# Designing an antibody Fv against RutC

This site on aminoacrylate peracid reductase RutC posed a mixed chemical problem. Its largely helical surface set lysines and glutamates beside polar groups and small hydrophobic patches, so a binder had to balance charge pairing, hydrogen bonding and packing. All structures and binding effects here were computed, and none was measured in a laboratory.

Target: MSTTPTADDNGITRYGVAGGTGQGGSHMPFARAVAADGWLHVSGQVPMENGEVVEGGIVTQSHKAIQQVLAILKEAGYGPEHVVRCGVWLDDARDFASFNKVFKEYFGENPPARACVQSSLVVDAKVEVDCIAYKRPHAAPANAG

Starting Fv: VH: EVQLVQSGAEVKKPGASVKVSCKASGYTFTDYDIYWVRQAPGQGLEWIGEIDPENGETNFNEKFKSRATLTVDTSTSTAYLELSSLRSEDTAVYYCARLPRLKYWGQGTLVTVSS VL: DIQMTQSPSSLSASVGDRVTITCKASQNVNNVLAWFQQKPGKAPKGLIYSTFLLQSGVPSRFSGSGSGTDFTLTISSLQPEDFATYYCQQRGEYSSTFGQGTKVEIK

The predicted pose of the binder on its target:
Amino acid sequence: MSTTPTADDNGITRYGVAGGTGQGGSHMPFARAVAADGWLHVSGQVPMENGEVVEGGIVTQSHKAIQQVLAILKEAGYGPEHVVRCGVWLDDARDFASFNKVFKEYFGENPPARACVQSSLVVDAKVEVDCIAYKRPHAAPANAG
Amino acid sequence: EVQLVQSGAEVKKPGASVKVSCKASGYTFTDYDIYWVRQAPGQGLEWIGEIDPENGETNFNEKFKSRATLTVDTSTSTAYLELSSLRSEDTAVYYCARLPRLKYWGQGTLVTVSS
Amino acid sequence: DIQMTQSPSSLSASVGDRVTITCKASQNVNNVLAWFQQKPGKAPKGLIYSTFLLQSGVPSRFSGSGSGTDFTLTISSLQPEDFATYYCQQRGEYSSTFGQGTKVEIK
């Protein structure tokens, strides 16, 4: 109830804002997600639990990262069918096929646009995933005439 | 509109084999894996294995790996489970379902193994 | 092998009741955890996939939660059509395992 964010004066809603509303006073310089005009931008998710990267290989970590993205979508009223774009960072390019198998479980019916690149991550994780989602907002008339 | 329709009930003797079919319609057959489970009378669900219809790759429950064969015929959009060396404990309803979300299930095929 | 244990094995409830069914894994489940409904003589019906995601067409009174080893299916207001047996399922790289089932009966 009190944790449900509302739009600011610019029509922007922020979920899980670090150093403000959201996660228990954490002072990170980004939100978990930001919404405007039917668009939702979800911050990159690394496969973490209780402040630590989860143990396991690319399959375990891909499930965790994607599920973290989807949990944020659900909080904001979105689902996997609303995702239009994903960004994917793999620590090891050889994990591409295994990652794709996991990704297909969540997005195979409604595949988003995707960039997938090899890159070291800022934590010791095998994968990071972000997304952009869209739901058509209800149009409101400019006046009630 | 997505449908999985299975072959009819079978009665088999111990030591025989059975082949259950699962015909898919309403979607592109090669886009989704087919998942197989069984349910013995009064019991829960037990995973048998799954097959990717695009390339024929399979993954099996170790319990069945030596006796189960999964195949597909893409020209008829049909998946098959063959279970050999049947025993009375293989008596069950056998189901196919579509991965990844297992939203769509076949109606089940009762296989009875009795001497 | 990952074993999935449901609690309770059966329960009696009235229309309108809040029902909670739990599923405990023998080790951390790091893959998809799903919930299914099955009525006698029928195939299972998917309700929840990936712990908390509702299958399309499933009423919003069904919800899932949990992580690690402990998972919960909740029916917020039981309806006559909800009397059935419910199964949890984990799917991992090497195995797919179901719980033993929870029968929800009319009181």
């Amino acid at each position: 109830m009190s944790t449900t964010p509302t739009a600011d004066d610019n029509g922007i809603t922020r979920y899980g804002v670090a150093g403000g509303t959201g996660q228990g006073g954490s002072h990170m310089p980004f939100a978990r997600a930001v919404a405007a005009d039917g668009w939702l931008h979800v911050s990159g998710q690394v496969p973490m639990e209780n402040g630590e990267v989860v143990e396991g290989g690319i399959v375990t970590q891909s499930h965790k990262a994607i599920q973290q993205v989807l949990a944020i979508l659900k909080e904001a009223g979105y689902g996997p069918e609303h995702v239009v774009r994903c960004g994917v960072w793999l620590d090891d390019a050889r994990d591409f096929a295994s990652f794709n198998k996991v990704f297909k479980e969540y997005f195979g019916e409604n595949p988003p646009a995707r960039a997938c690149v090899q890159s070291s991550l800022v934590v010791d994780a095998k994968v990071e995933v972000d997304c952009i989602a869209y739901k058509r907002p209800h149009a409101a008339p400019a006046n009630a005439g | 509109e997505v449908q999985l329709v299975q072959s009819g009930a079978e009665v088999k003797k111990p030591g025989a084999s059975v082949k259950v079919s699962c015909k898919a319609s309403g979607y592109t057959f090669t886009d989704y894996d087919i998942y197989w489970v069984r349910q013995a009378p009064g019991q829960g669900l037990e995973w048998i294995g799954e097959i990717d219809p695009e390339n024929g790759e399979t993954n099996f429950n170790e319990k069945f790996k030596s006796r189960a064969t999964l195949t597909v015929d893409t020209s008829t959009s049909t998946a098959y489970l063959e279970l050999s060396s049947l025993r009375s404990e293989d008596t069950a309803v056998y189901y196919c379902a579509r991965l990844p979300r297992l939203k769509y299930w076949g109606q089940g095929t009762l296989v009875t193994v009795s001497s | 092998d990952i074993q999935m244990t449901q609690s309770p094995s059966s329960l009696s409830a009235s229309v309108g009741d809040r029902v909670t069914i739990t599923c405990k894994a023998s080790q951390n489940v790091n893959n998809v955890l799903a919930w299914f409904q099955q009525k006698p003589g029928k195939a299972p019906k998917g309700l929840i996939y990936s712990t908390f995601l509702l299958q399309s067409g499933v009423p919003s009174r069904f919800s899932g939660s949990g992580s690690g080893t402990d998972f919960t299916l909740t029916i917020s207001s039981l309806q006559p059509e909800d009397f059935a047996t419910y199964y949890c399922q984990q799917r991992g790289e090497y195995s797919s395992t179901f719980g033993q089932g929870t029968k929800v009966e009319i009181k």

H: and L: mark the binder's heavy and light chains, and target residues have no prefix. Numbering is sequential along each chain.

## H:E54->A

H:E54, in CDR-H2, had no steady contact with the target. Trimming it to alanine was predicted to weaken binding, so the starting Fv remained the current lead. The edited design had no reliable pose, and the contacts did not explain why.

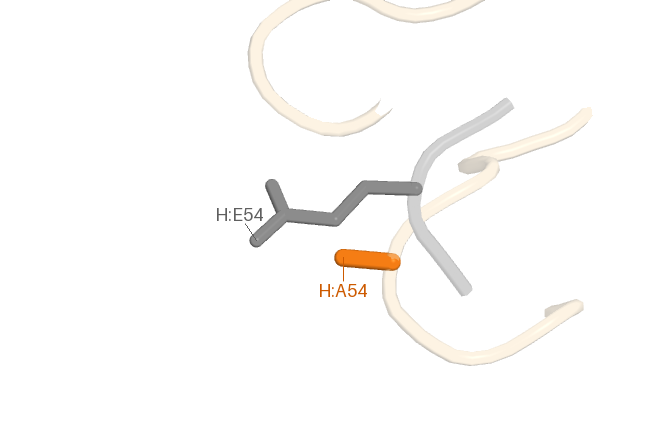
H:E54->A, with no target residue close enough to draw; close-ups show old side chains in gray, new ones in orange and target residues in blue. Only one of the repeated predictions is pictured each time, with dashes for its possible hydrogen bonds; the discussion ignores those that don't recur across predictions.

## L:S50->Q

L:S50, in CDR-L2, rested against Y106. With glutamine there, the design ranked better and became the current lead. L:Q50 kept that packing and hydrogen bonded to Q67 and Y106, while L:N31 gained a hydrogen bond to Q67. The longer amide side chain probably helped tie these polar groups together.

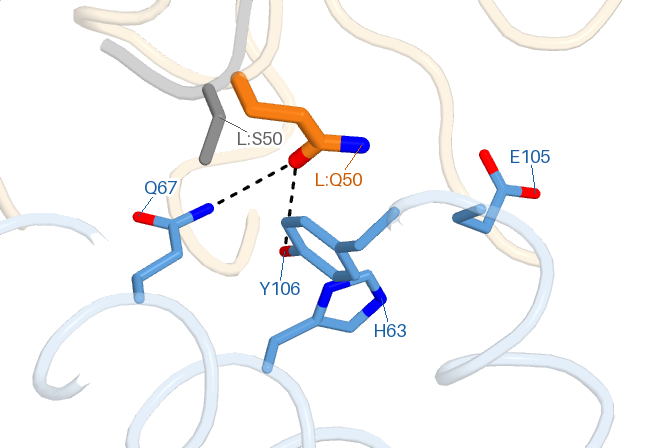
L:S50->Q beside H63, Q67, E105 and Y106.

## H:Y32->Q and L:F52->L

H:Y32, in CDR-H1, lay against E109. L:F52, in CDR-L2, covered Q67, L70, A71 and K74, with a backbone hydrogen bond to K74. The pair of edits ranked worse and was dropped.

H:Q32 bonded to the G108 backbone, L:L52 touched only K74, and L:L53 lost L70. Reduced hydrophobic coverage may have mattered, but neither edit was tested alone.

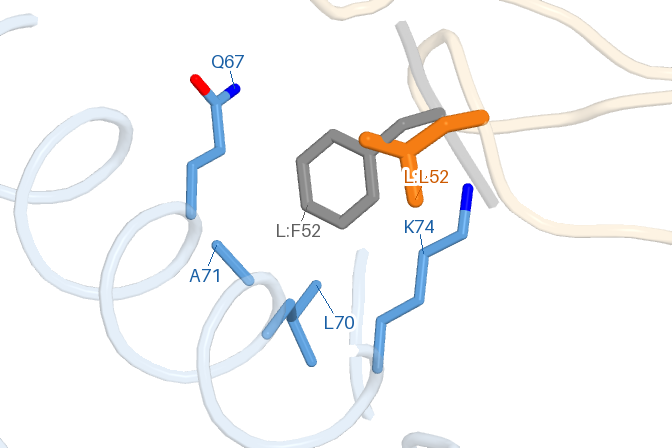
L:F52->L beside Q67, L70, A71 and K74.

## H:R101->A and L:F52->L

H:R101, in CDR-H3, packed and formed a salt bridge with E109 and hydrogen bonded to the Y106 backbone. L:F52 covered the patch around L70. Shrinking both was predicted to weaken binding greatly. No dependable pose emerged, perhaps because two separate contact areas were disturbed together.

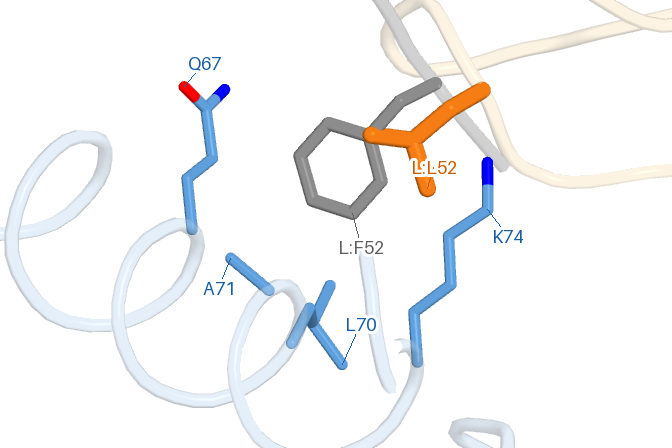
L:F52->L with target residues Q67, L70, A71 and K74.

## L:F52->D

This edit put a small acid in place of the ring spanning Q67, L70, A71 and K74. The design ranked far worse than the current lead, which still carried L:Q50.

L:D52 formed a salt bridge with K74, but the ring's packing vanished, along with hydrogen bonds from L:N30 to T60 and from L:N31 to Q67. In this background, the charge pair apparently could not repay those losses.

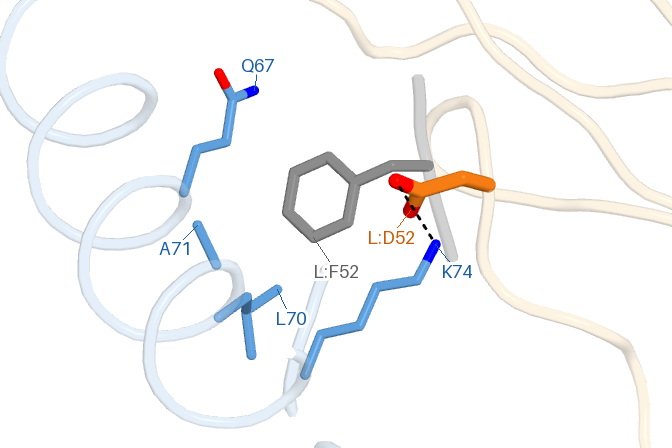
L:F52->D beside Q67, L70, A71 and K74.

## L:N30->L

L:N30, in CDR-L1, hydrogen bonded to T60 and touched both T60 and H63. Leucine was predicted to weaken binding sharply and left the pose uncertain. Losing a polar side chain beside the T60 hydroxyl was a plausible cause.

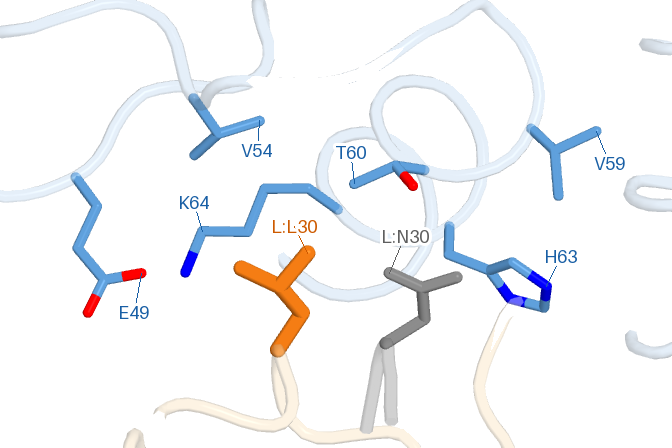
L:N30->L among E49, V54, V59, T60, H63 and K64.

## L:Q50->S and L:F52->D

L:Q50 bonded to Q67 and Y106, and L:F52 covered the L70 patch. Restoring serine while introducing aspartate was predicted to strengthen binding, and this design became the current lead.

The pose shifted. L:S50 made the hydrogen bonds that glutamine had made, and L:D52 paired with K74. H:D33 gained a salt bridge to K101 and H:Y32 moved from E109 to K104, while H:R98 lost its salt bridge to E109.

The same aspartate had ranked far worse alongside L:Q50, so its value depended on position 50. The shorter serine may have let the Fv settle into an orientation that suited the new charge pairs.

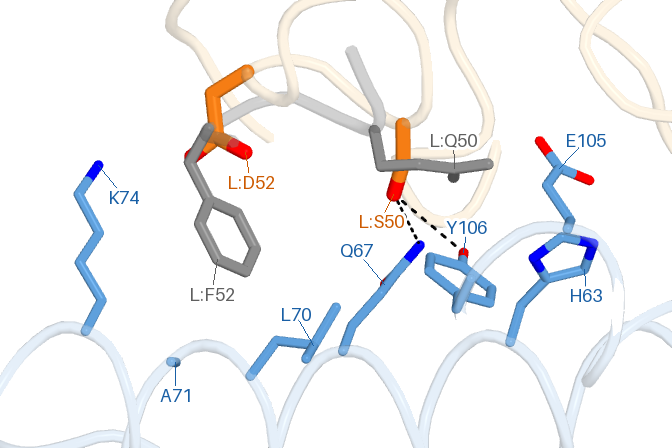
L:Q50->S and L:F52->D with H63, Q67, L70, A71, K74, E105 and Y106.

## H:P100->V and L:E93->R

H:P100, in CDR-H3, sat against K104 and E105. L:E93, in CDR-L3, touched G57 and V59 and hydrogen bonded to T60 and the backbone of G57, I58 and V59. Together, the edits ranked far worse.

Valine preserved proline's contacts, whereas arginine made no lasting ones. That pointed to the charge reversal without isolating it. Backbone NH groups near the start of a helix suit a carboxylate, and arginine cannot accept their hydrogen bonds.

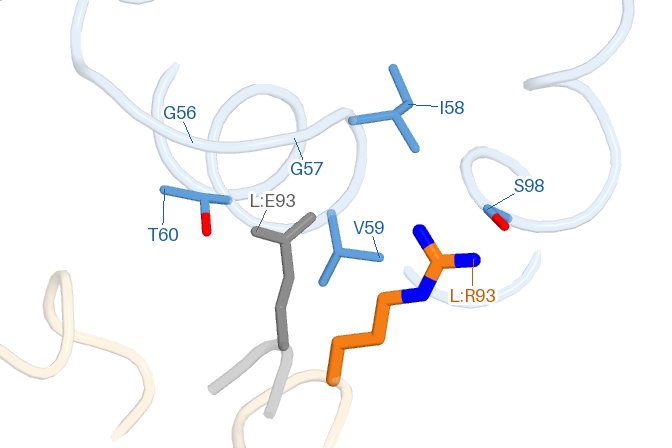
L:E93->R near G56, G57, I58, V59, T60 and S98.

## H:R101->A and L:R91->K

H:R101 now packed against E105 and E109, bonding to the E105 backbone and pairing with E109. L:R91, in CDR-L3, formed a salt bridge with E105. A large drop in binding was predicted for the double edit.

Neither replacement held a steady contact, although lysine retained the positive charge. Loosening two holds on E105 probably hurt, but their separate costs were unresolved.

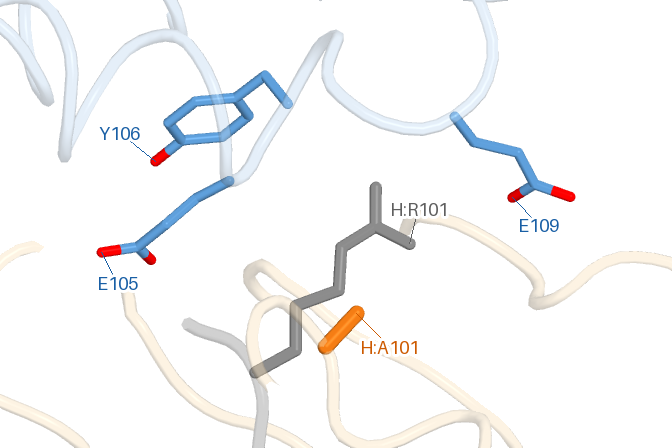
H:R101->A beside E105, Y106 and E109.

## L:S50->R

L:S50 hydrogen bonded to Q67 and Y106 and packed against the latter. Arginine ranked far worse, with no trustworthy pose. Serine and glutamine had each worked in a lead, so arginine's extra length or charge probably suited this spot poorly.

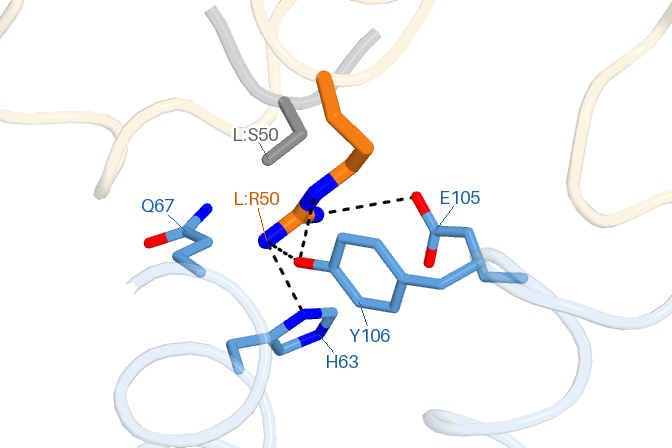
L:S50->R beside H63, Q67, E105 and Y106.

## H:P100->G and H:K103->E

Within CDR-H3, H:P100 contacted K104 and E105, while H:K103 formed a salt bridge with E109. These edits were predicted to weaken binding substantially.

Both positions lost steady contact, despite new contacts from H:D31, H:R101 and H:L102. Glycine may have loosened the loop and glutamate may have repelled E109; either could have contributed.

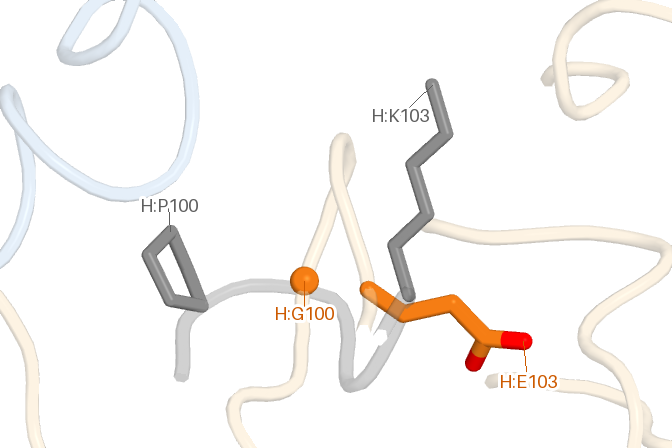
H:P100->G and H:K103->E, with the old binder laid onto the new pose and no target residue close enough to draw.

## L:Y49->K

The framework residue L:Y49 leaned against E105. Lysine there ranked far worse, and the complex could not be modelled with confidence. A potential charge pair apparently did not replace the ring's broad packing surface.

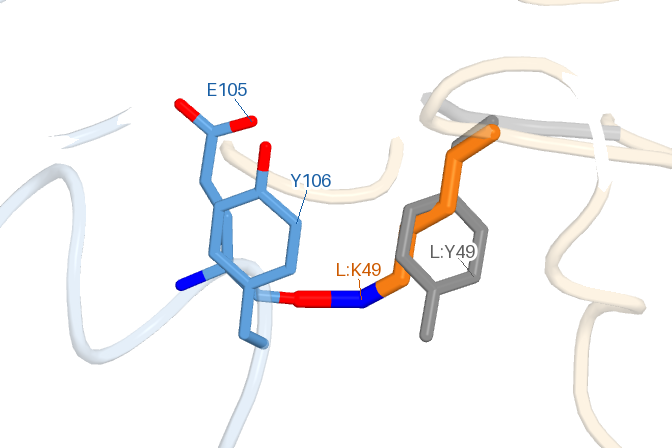
L:Y49->K beside E105 and Y106.

## L:N30->R and L:Y49->R

L:N30 touched T60 and made a backbone hydrogen bond with Q67, while L:Y49 packed against E105. Two arginines were predicted to weaken binding severely and gave no settled pose. This echoed the lysine result at L:Y49, though the role of L:R30 remained unknown.

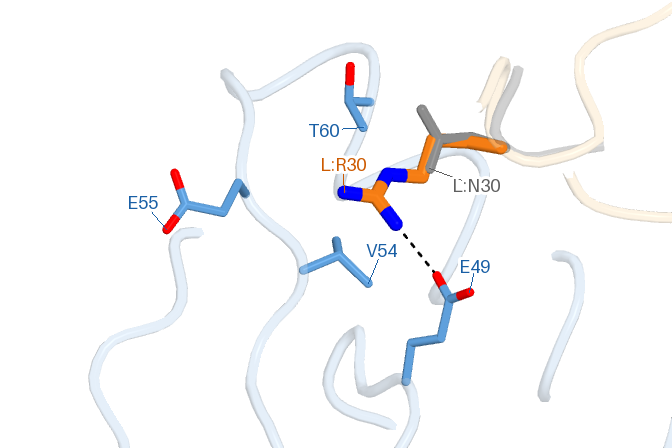
L:N30->R near E49, V54, E55 and T60.

## H:D33->S and L:N30->Y

H:D33, in CDR-H1, packed and paired with K101, and L:N30 contacted T60 and Q67. The design ranked about level with the current lead, which was kept.

Serine only grazed K101, but H:D52 gained packing there. Tyrosine retained asparagine's contacts and reached V54, and L:N28 bonded to E49. Gains may have offset losses, or both edits may have been nearly neutral.

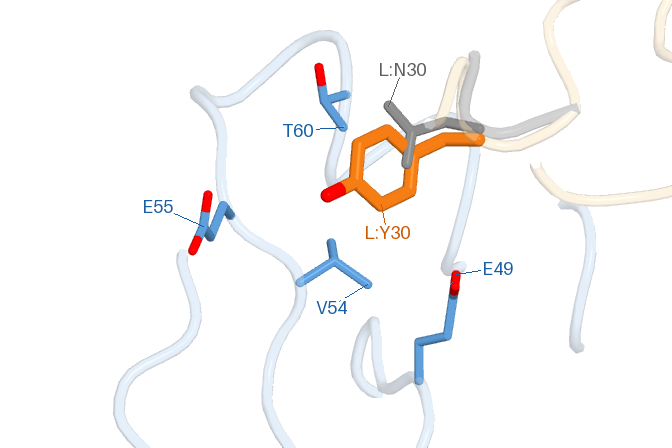
L:N30->Y near E49, V54, E55 and T60.

## H:R101->N

H:R101 contacted both E105 and E109. Asparagine left predicted binding essentially unchanged and was not adopted. It lost the E109 salt bridge but kept the E105 packing and backbone hydrogen bond. Those contacts, absent with alanine, seemed to matter more than the charge.

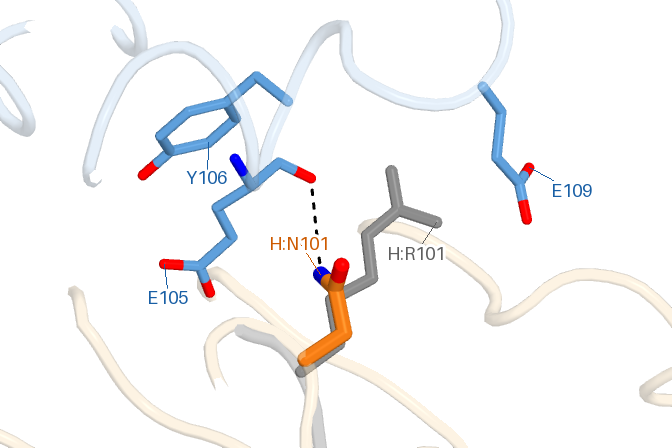
H:R101->N beside E105, Y106 and E109.

## What the predictions favored

The best design came from L:Q50->S with L:F52->D. It had a confidently modelled interface and ranked far better than the start. Because serine had been restored, its only net edit was L:F52->D.

Final Fv: VH: EVQLVQSGAEVKKPGASVKVSCKASGYTFTDYDIYWVRQAPGQGLEWIGEIDPENGETNFNEKFKSRATLTVDTSTSTAYLELSSLRSEDTAVYYCARLPRLKYWGQGTLVTVSS VL: DIQMTQSPSSLSASVGDRVTITCKASQNVNNVLAWFQQKPGKAPKGLIYSTDLLQSGVPSRFSGSGSGTDFTLTISSLQPEDFATYYCQQRGEYSSTFGQGTKVEIK

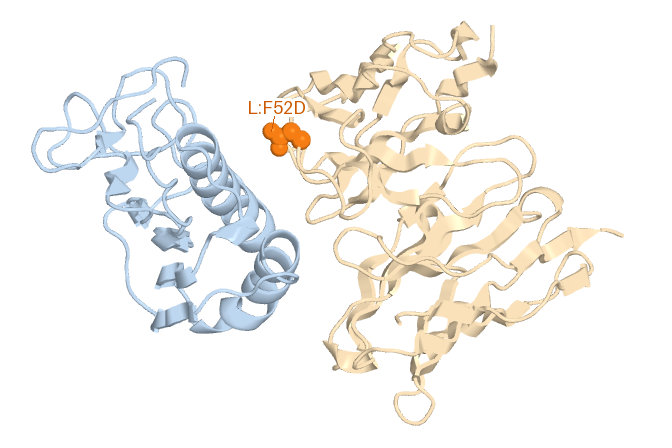
The final complex, with the target pale blue, the binder pale orange and the side chain differing from the start as orange spheres.

The predictions favored an acid at L:52 facing K74, provided L:50 was a small polar serine bonding to Q67 and Y106. Acids also met K101 through H:D33 and H:D52, although H:D33 appeared replaceable alongside L:Y30. The carboxylate of L:E93 held the G57 to T60 stretch.

Around E105, the favored arrangement combined the L:Y49 ring, the L:R91 salt bridge, H:P100 packing and a hydrogen bond donor at H:101, either arginine or asparagine. H:K103 supplied a positive partner for E109. Outside these groups, L:N30 was worth keeping over leucine, and H:E54 over alanine.

The edits to avoid were basic residues at L:49 or L:50, and aspartate at L:52 alongside L:Q50. Charge reversals at L:93 and H:103 and alanine at H:101 also looked unfavorable, though each was tested only with another edit.